Antibody Fv design against ribosomal protein uS8c

The target is uS8c from Pavlovaceae, a protein of the small ribosomal subunit. The site is a surface of strands and neighbouring loops, where hydrophobic side chains lie among polar and charged ones.

Target sequence: MINDTISDMLTRIRNASQAKHQIVKVRATKITEAIAKILLDEGFILDFRQAELADKSKYILISLKYKRNRTKDPIIESIQRVSRPGLRLYTSYAELPSGTSNTRTLILSTSKGLMTSHQARMQKLGGEILCYIW

Starting Fv: VH: QVQLVQSGAEVKKPGASVKVSCKASGYTDTIYEMHWVRQAPGQGLEWMGYIYNIARHAEYNQKFKDRVTMTRDTSTSTVYMELSSLRSEDTAVYYCARWELPGENIGYWGQGTLVTVSS VL: DVVMTQSPLSLPVTLGQPASISCRSSQSLLDDEGDNQLHWFQQRPGQSPRRLIYKASNRSSGVPDRFSGSGSGTDFTLKISRVEAEDVGVYYCSQSVGSTDTFGGGTKVEIK

The two are predicted to dock like this:
Amino acid sequence: MINDTISDMLTRIRNASQAKHQIVKVRATKITEAIAKILLDEGFILDFRQAELADKSKYILISLKYKRNRTKDPIIESIQRVSRPGLRLYTSYAELPSGTSNTRTLILSTSKGLMTSHQARMQKLGGEILCYIW
Amino acid sequence: QVQLVQSGAEVKKPGASVKVSCKASGYTDTIYEMHWVRQAPGQGLEWMGYIYNIARHAEYNQKFKDRVTMTRDTSTSTVYMELSSLRSEDTAVYYCARWELPGENIGYWGQGTLVTVSS
Amino acid sequence: DVVMTQSPLSLPVTLGQPASISCRSSQSLLDDEGDNQLHWFQQRPGQSPRRLIYKASNRSSGVPDRFSGSGSGTDFTLKISRVEAEDVGVYYCSQSVGSTDTFGGGTKVEIK
Repeated sequence: MINDTISDMLTRIRNASQAKHQIVKVRATKITEAIAKILLDEGFILDFRQAELADKSKYILISLKYKRNRTKDPIIESIQRVSRPGLRLYTSYAELPSGTSNTRTLILSTSKGLMTSHQARMQKLGGEILCYIW
Repeated sequence: QVQLVQSGAEVKKPGASVKVSCKASGYTDTIYEMHWVRQAPGQGLEWMGYIYNIARHAEYNQKFKDRVTMTRDTSTSTVYMELSSLRSEDTAVYYCARWELPGENIGYWGQGTLVTVSS
Repeated sequence: DVVMTQSPLSLPVTLGQPASISCRSSQSLLDDEGDNQLHWFQQRPGQSPRRLIYKASNRSSGVPDRFSGSGSGTDFTLKISRVEAEDVGVYYCSQSVGSTDTFGGGTKVEIK
């Protein structure tokens, strides 16, 4: 259920980025909104907005971001689930990556909501590992 | 460049246990599965299981599930595979292999550890 | 368990000629994201294995372009367009579609 919604969102973003679309449409849920906000705050997307379309469904419209190079490469180079299908992975804050690189972003679901691994480590929170982005 | 360095060769008697280590360099910011694969003399590759570097979850080949335990030490970037109740047919080279989870990274293999089980 | 069957078991080849190795799985290797979780490995004599191809058709970094993978679902092929002496060794397919992995039995490539 939750994994299906997240997987659908990630696949839509990945496909739209590779096709160089300006906007991608994903189902609006509390989880997808929280992921979209993290993507915005981390600089992976330009913006997002909620919308209710003609089919009465509620969606999030995400404005995708591209490099200013010749090939207009997506800012989101990869966005993927961490676990294998049907598997929920849990980690403690102490075991989160503590690296000096900030090119990759791990999103967790914690008792205080969805956040990056950096934020979770600072708050000493563990949680469920959702997706990895760079 | 990623390198996986395994512990040295071991000779064991039947019924004993062996614990093989696999230490990684250059890994602090990535998430991966560390797999263990063995190869008996003159035989093919046999998958034993994997463990994530940042979670306690492990998956084992059903053949070994009651005898194998995989653990990790994140402070030393080291993964361990322990195989208990050794038999002569457990004589093999044991490899660790890293599968980078954001799917497009090169798989890395350790140099292998020969474990010989003889009376 | 997903059974992986390779053919042929032994493949004598002439230098400079193409070679083809087949891998068949007992069930589909397509995952819920549309990727075939089928991978190819090479083990040269006396060496650790190395990955050649991941997700059926993607060459790993540093792998010569004479190696290519194809196939989907249950039937997969590794091709070497022009065999070189350094290609001698044993080739394995593997699957990672579920929670556990399996390897095929291997195909030994030799120069005749």

All structures here are computer models, and every binding outcome is a prediction drawn from them rather than a measurement. Numbering runs sequentially along each chain and follows no antibody scheme. Binder residues are marked heavy-chain or light-chain.

In the starting model, CDR-H2 lies against target Leu87, Leu89 and Pro97. Target Arg84 forms salt bridges with heavy-chain Glu33 and light-chain Asp101, rests against heavy-chain Tyr50, and hydrogen-bonds to the backbone of light-chain Gly98. A script chooses the changes in each candidate and applies them to the reference, meaning the best design so far, initially the starting Fv.

Candidate 1. With heavy-chain Y52A and E100Y and light-chain S96T, the modelled complex seems far more loosely bound. In the reference, heavy-chain Tyr52 covers target Leu87 and Leu89, heavy-chain Glu100 has no steady partner on the target, and light-chain Ser96 only grazes target Arg84. The candidate cannot be placed reliably, so its new contacts are unknown. Removing the aromatic ring from the leucines is a plausible cause, though the three changes cannot be separated.

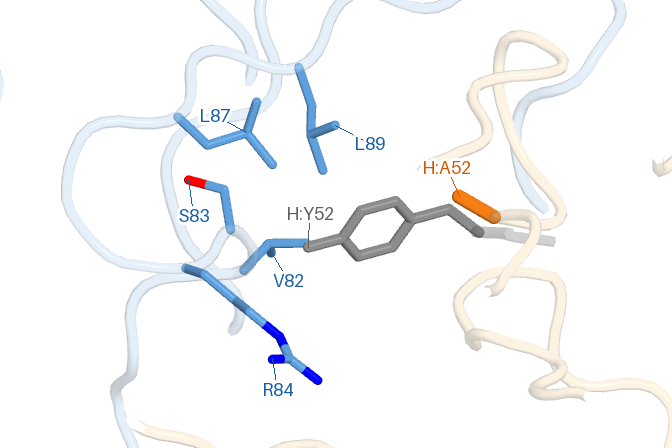
Heavy-chain Y52A near target Arg84, Leu87 and Leu89, with the old side chain in gray, the new one in orange and target residues in blue. Here and below, any dashes link polar atoms that lie close in one sampled model; the discussion ignores those that don't recur across predictions.

Candidate 2. For heavy-chain D29S with light-chain D101I, the predicted effect on affinity is strongly detrimental. Heavy-chain Asp29 in CDR-H1 hydrogen-bonds to the backbone of target Thr100 and Ser101, while light-chain Asp101 in CDR-L3 pairs with target Arg84. No dependable binding position emerges after the changes. Serine may be too short to reach the loop, and isoleucine cannot form a salt bridge, so either could contribute.

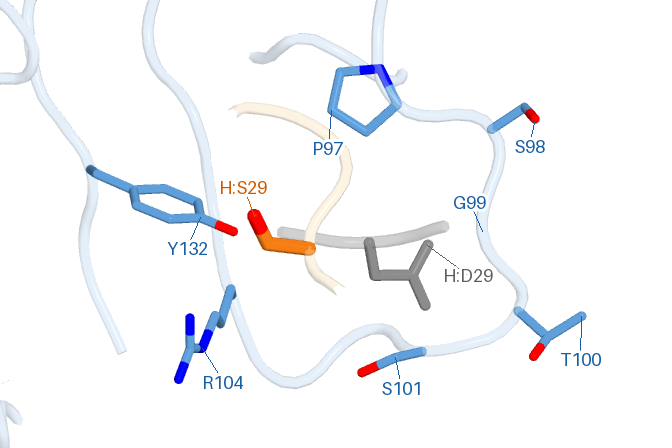
Heavy-chain D29S beside target Gly99, Thr100 and Ser101.

Candidate 3. Modelling suggests that heavy-chain Y50L and L101R greatly loosen binding compared with the reference. Heavy-chain Tyr50 lies against target Arg84, whereas heavy-chain Leu101 makes no consistent target contact. The new arrangement is uncertain. An aromatic ring suits arginine's flat, charged end in a way leucine cannot copy, and adding a positive charge near an arginine-bearing surface may also be unfavorable.

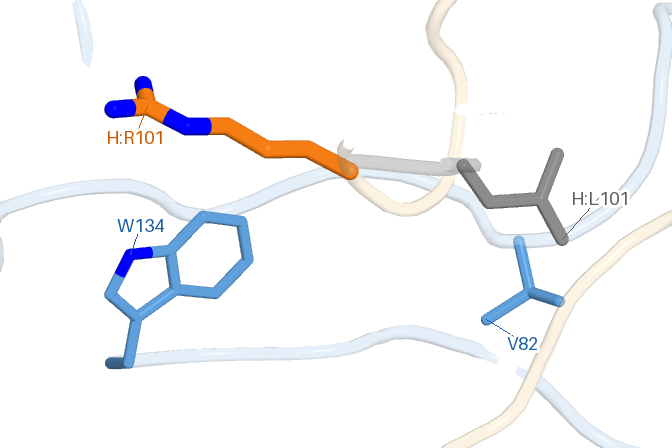
Heavy-chain L101R with target Val82 and Trp134.

Candidate 4. Put simply, heavy-chain Y50W, Y52D and I54L are expected to make the Fv stick much less tightly. All three alter CDR-H2 contacts: the tyrosines meet target Arg84 and the leucine pair, and heavy-chain Ile54 touches target Pro97 while its backbone hydrogen-bonds to target Thr91. The model finds no convincing fit for the candidate. Aspartate beside leucines looks poorly matched, although the larger ring or the shifted branch point could matter too.

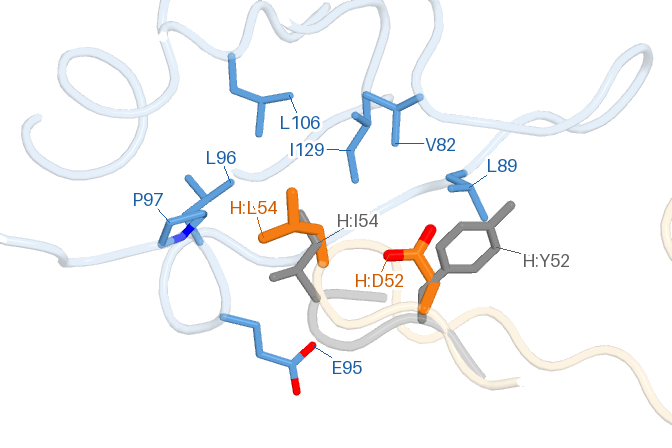
Heavy-chain I54L and Y52D among target Leu89, Pro97, Leu106 and Ile129.

Candidate 5. Following heavy-chain W99Q and G103P, predicted binding is enhanced. In CDR-H3, neither tryptophan nor glutamine at position 99 steadily contacts the target, but heavy-chain Pro103 rests on target Gln80, which the glycine hardly reaches. Light-chain Glu33 gains a hydrogen bond to target Thr11, while heavy-chain Asp29 loses its bond to target Ser101 and heavy-chain Pro102 leaves target Trp134. Proline may help by stiffening the loop, but its effect is not isolated. Both changes carry forward in the new reference.

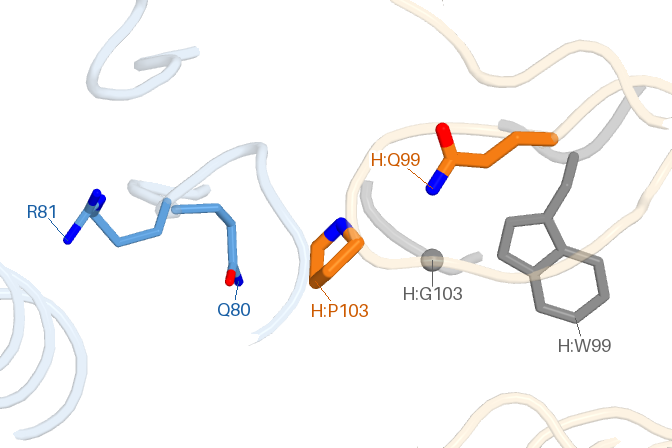
Heavy-chain G103P and W99Q with target Gln80 and Arg81.

Candidate 6. With heavy-chain H35Y and R56L, the complex is predicted to be much more loosely bound. Heavy-chain His35 sits at the fringe of target Arg84, and heavy-chain Arg56 shares a backbone-to-backbone hydrogen bond with target Tyr90. The candidate's placement is too uncertain to give contacts. Leucine could in principle keep that backbone bond, so crowding around target Arg84 by the larger tyrosine is one possible explanation.

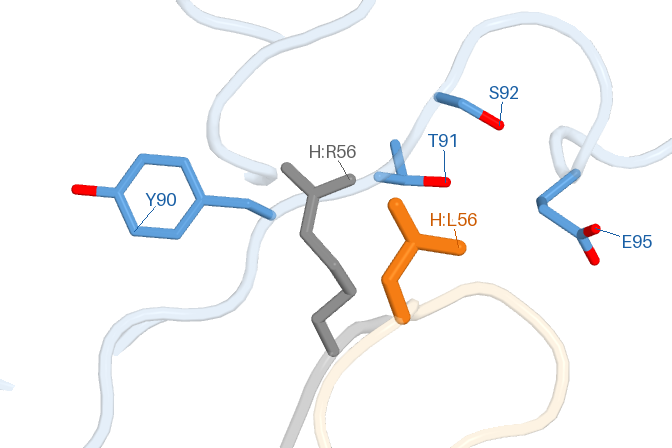
Heavy-chain R56L near target Tyr90, Thr91 and Glu95.

Candidate 7. For heavy-chain Y52Q and R56M with light-chain S99W, the expected effect on affinity is severely detrimental. The changes reach the ring covering the target leucines, the residue whose backbone meets target Tyr90, and a serine that brushes target Arg84. No trustworthy complex results. Glutamine probably covers the leucines poorly, and tryptophan may be too bulky beside the arginine.

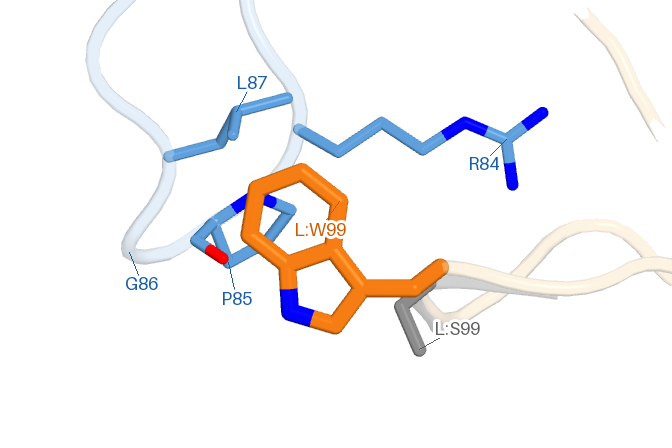
Light-chain S99W beside target Arg84, Pro85, Gly86 and Leu87.

Candidate 8. The model suggests that heavy-chain P102R and light-chain S96F loosen binding sharply relative to the reference. Heavy-chain Pro102 lies against target Val82 and Tyr132, and light-chain Ser96 is just within reach of target Arg84. Where their replacements sit is unresolved. A long, charged arginine seems a poor substitute for a compact ring on this largely nonpolar patch, and phenylalanine may disturb the residues surrounding target Arg84.

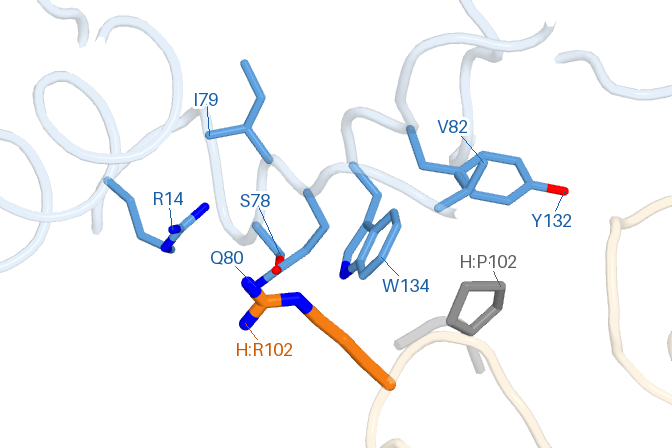
Heavy-chain P102R with target Val82, Tyr132 and Trp134.

Candidate 9. In short, heavy-chain I31A, R56K and I106V are predicted to make the Fv stick less tightly. Heavy-chain position 31 trades contact with target Val82 for Tyr132. Heavy-chain Lys56 loses the backbone bond to target Tyr90 and only skims Glu95, while heavy-chain position 106 has no steady target contact before or after. Light-chain Glu33 loses its bond to target Thr11, but both it and light-chain Asp32 gain salt bridges to target Arg81, and heavy-chain Pro102 regains target Trp134. These mixed contacts do not clearly explain the decline.

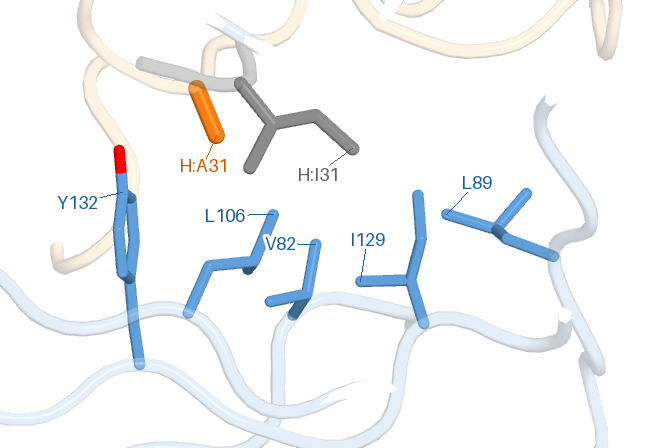
Heavy-chain I31A among target Val82, Leu106 and Tyr132.

Candidate 10. Following heavy-chain I54L and light-chain D101Q, computed binding is greatly reduced. In the reference, heavy-chain Ile54 fits against target Pro97 and Ile129, and light-chain Asp101 pairs with target Arg84. The candidate has no well-defined position on the target. Both changes look mild, but leucine branches differently and glutamine lacks the negative charge, so shape, charge or both may be responsible.

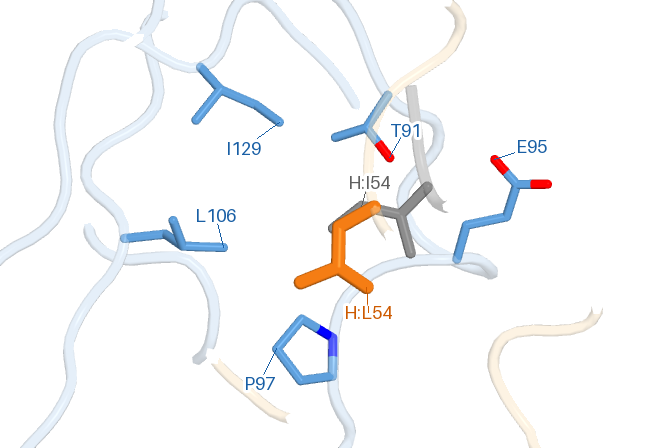
Heavy-chain I54L near target Thr91, Pro97 and Ile129.

Candidate 11. With heavy-chain Y50N and P102E, the modelled complex seems far less tightly bound. The tyrosine ring against target Arg84 and the proline ring against target Val82 and Tyr132 both give way to polar groups. No new contacts can be assigned with confidence. Asparagine offers the arginine much less surface, and glutamate may pay a penalty for shedding water near nonpolar residues.

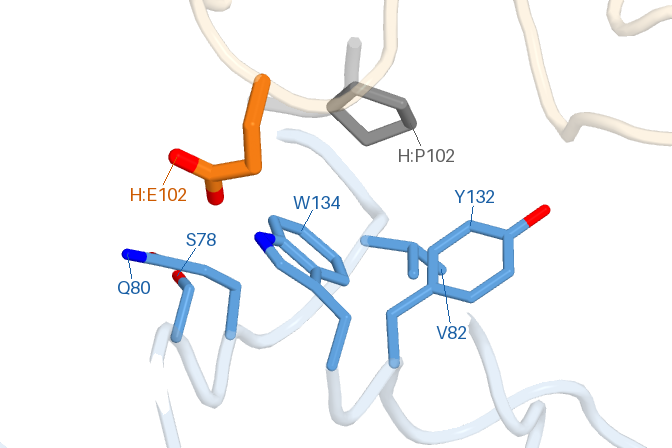
Heavy-chain P102E with target Gln80, Val82, Tyr132 and Trp134.

Candidate 12. For heavy-chain I54M with light-chain D101G, the computed effect on affinity is strongly detrimental. Heavy-chain Met54 keeps the contacts with target Thr91 and Pro97 but loses Ile129, and light-chain Gly101 no longer engages target Arg84. That arginine also loses heavy-chain Glu33 and Tyr50, which suggests that its partners depend on one another. Elsewhere, light-chain Glu33 releases target Thr11, and heavy-chain Pro102 picks up target Gln80. Neither change can be blamed alone.

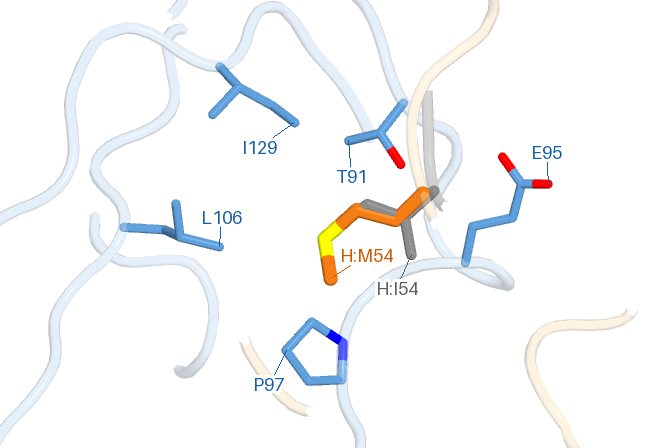
Heavy-chain I54M near target Thr91, Pro97 and Ile129.

Candidate 13. The modelled complex suggests that heavy-chain I31A and R56K with light-chain E33D tighten binding compared with the reference. Heavy-chain position 31 moves from target Val82 to Leu106. Heavy-chain Lys56 has no lasting target contact, and light-chain Asp33 scarcely reaches target Thr11 and Arg14, giving up the glutamate's hydrogen bond and salt bridge. However, heavy-chain Pro102 gains target Ser78 and Trp134, and heavy-chain Glu104 hydrogen-bonds to target Tyr132, so better seating of CDR-H3 may outweigh the losses. Candidate 9 shares both heavy-chain changes, showing that the accompanying change matters. All three changes enter the reference.

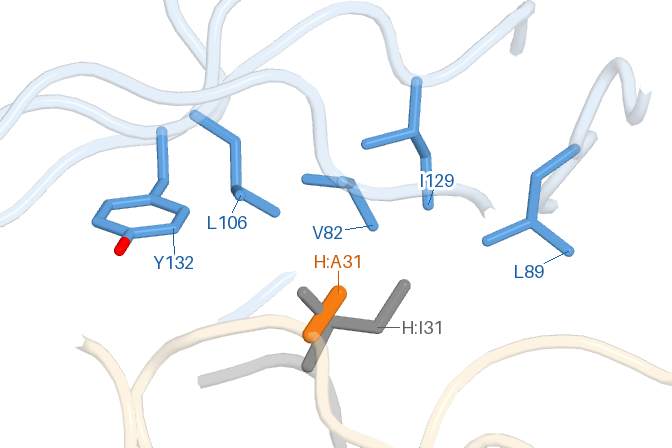
Heavy-chain I31A with target Val82, Leu89, Leu106 and Ile129.

Candidate 14. Put simply, heavy-chain P102E and light-chain D101Y are expected to make the Fv stick far less tightly. The reference has the proline against target Ser78 and Trp134 and the aspartate paired with target Arg84. The candidate yields no reliable arrangement. Placing a charge beside the tryptophan and removing one beside the arginine could both be costly.

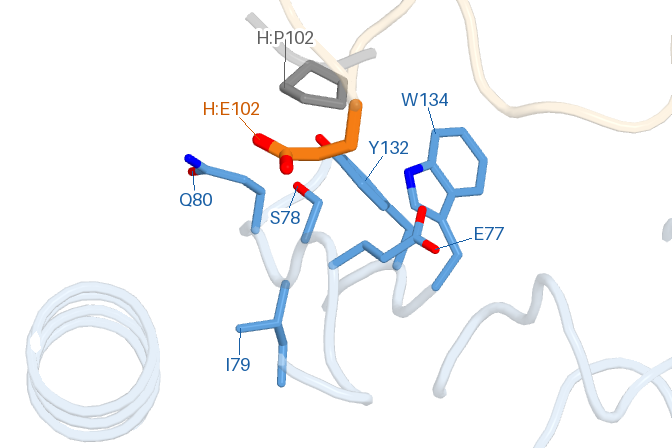
Heavy-chain P102E near target Glu77, Ser78 and Trp134.

Candidate 15. Following heavy-chain Y27E and light-chain D33E, predicted binding is enhanced. Where heavy-chain Tyr27 leans against target Arg104, glutamate forms a salt bridge. Restoring light-chain Glu33, one carbon longer than aspartate, recovers the hydrogen bond to target Thr11 and the salt bridge to target Arg14. Both charge pairings plausibly help, in unknown proportions, and both changes are kept.

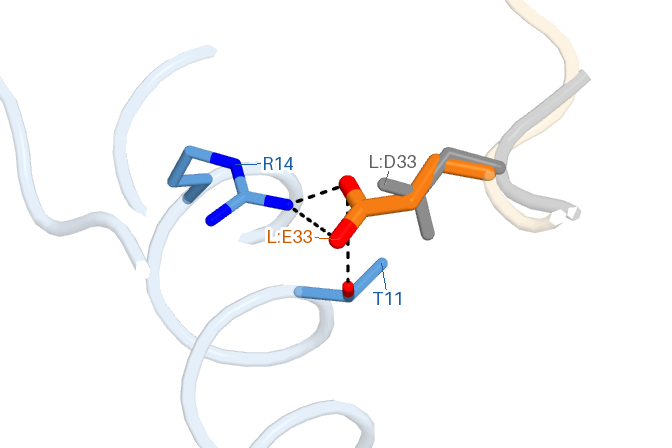
Light-chain D33E beside target Thr11 and Arg14.

Candidate 15 is the best design overall, with a confidently modelled interface and far better predicted binding than the starting Fv. It carries heavy-chain Y27E, I31A, R56K, W99Q and G103P, and its light chain is back to the starting sequence.

Final Fv: VH: QVQLVQSGAEVKKPGASVKVSCKASGETDTAYEMHWVRQAPGQGLEWMGYIYNIAKHAEYNQKFKDRVTMTRDTSTSTVYMELSSLRSEDTAVYYCARQELPPENIGYWGQGTLVTVSS VL: DVVMTQSPLSLPVTLGQPASISCRSSQSLLDDEGDNQLHWFQQRPGQSPRRLIYKASNRSSGVPDRFSGSGSGTDFTLKISRVEAEDVGVYYCSQSVGSTDTFGGGTKVEIK

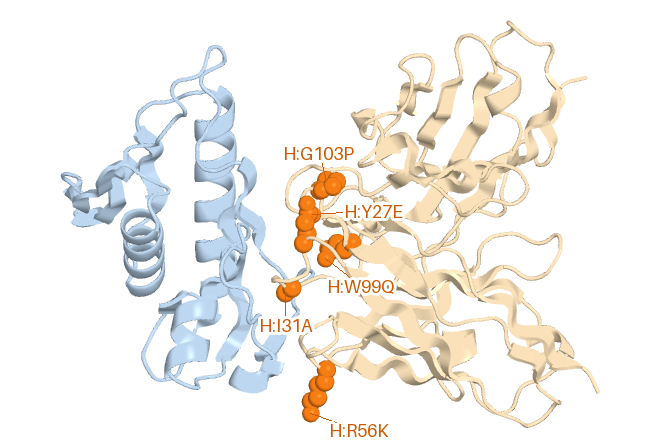
The final complex, with the target in pale blue, the binder in pale orange and side chains that differ from the start as orange spheres.

The predictions favor a preserved central interface, although changes always come in groups and individual roles are inferred. Target Arg84 is best served by acids at heavy-chain 33 and light-chain 101, with tyrosine at heavy-chain 50. Target Leu87 and Leu89 suit the aromatic cover of heavy-chain Tyr52, and target Pro97 and Ile129 suit the branched shape of heavy-chain Ile54. In CDR-H3, the models favor compact heavy-chain Pro102 against target Trp134, followed by a second proline and a glutamate that hydrogen-bonds to target Tyr132.

Around this center, the predictions favor glutamates at heavy-chain 27 and light-chain 33 to reach target Arg104 and Arg14, respectively, and can accommodate alanine at heavy-chain 31 against target Leu106. They disfavor combinations that remove the acid at light-chain 101, replace the CDR-H2 tyrosines or isoleucine, put a charge at heavy-chain 102, or add bulky rings around target Arg84.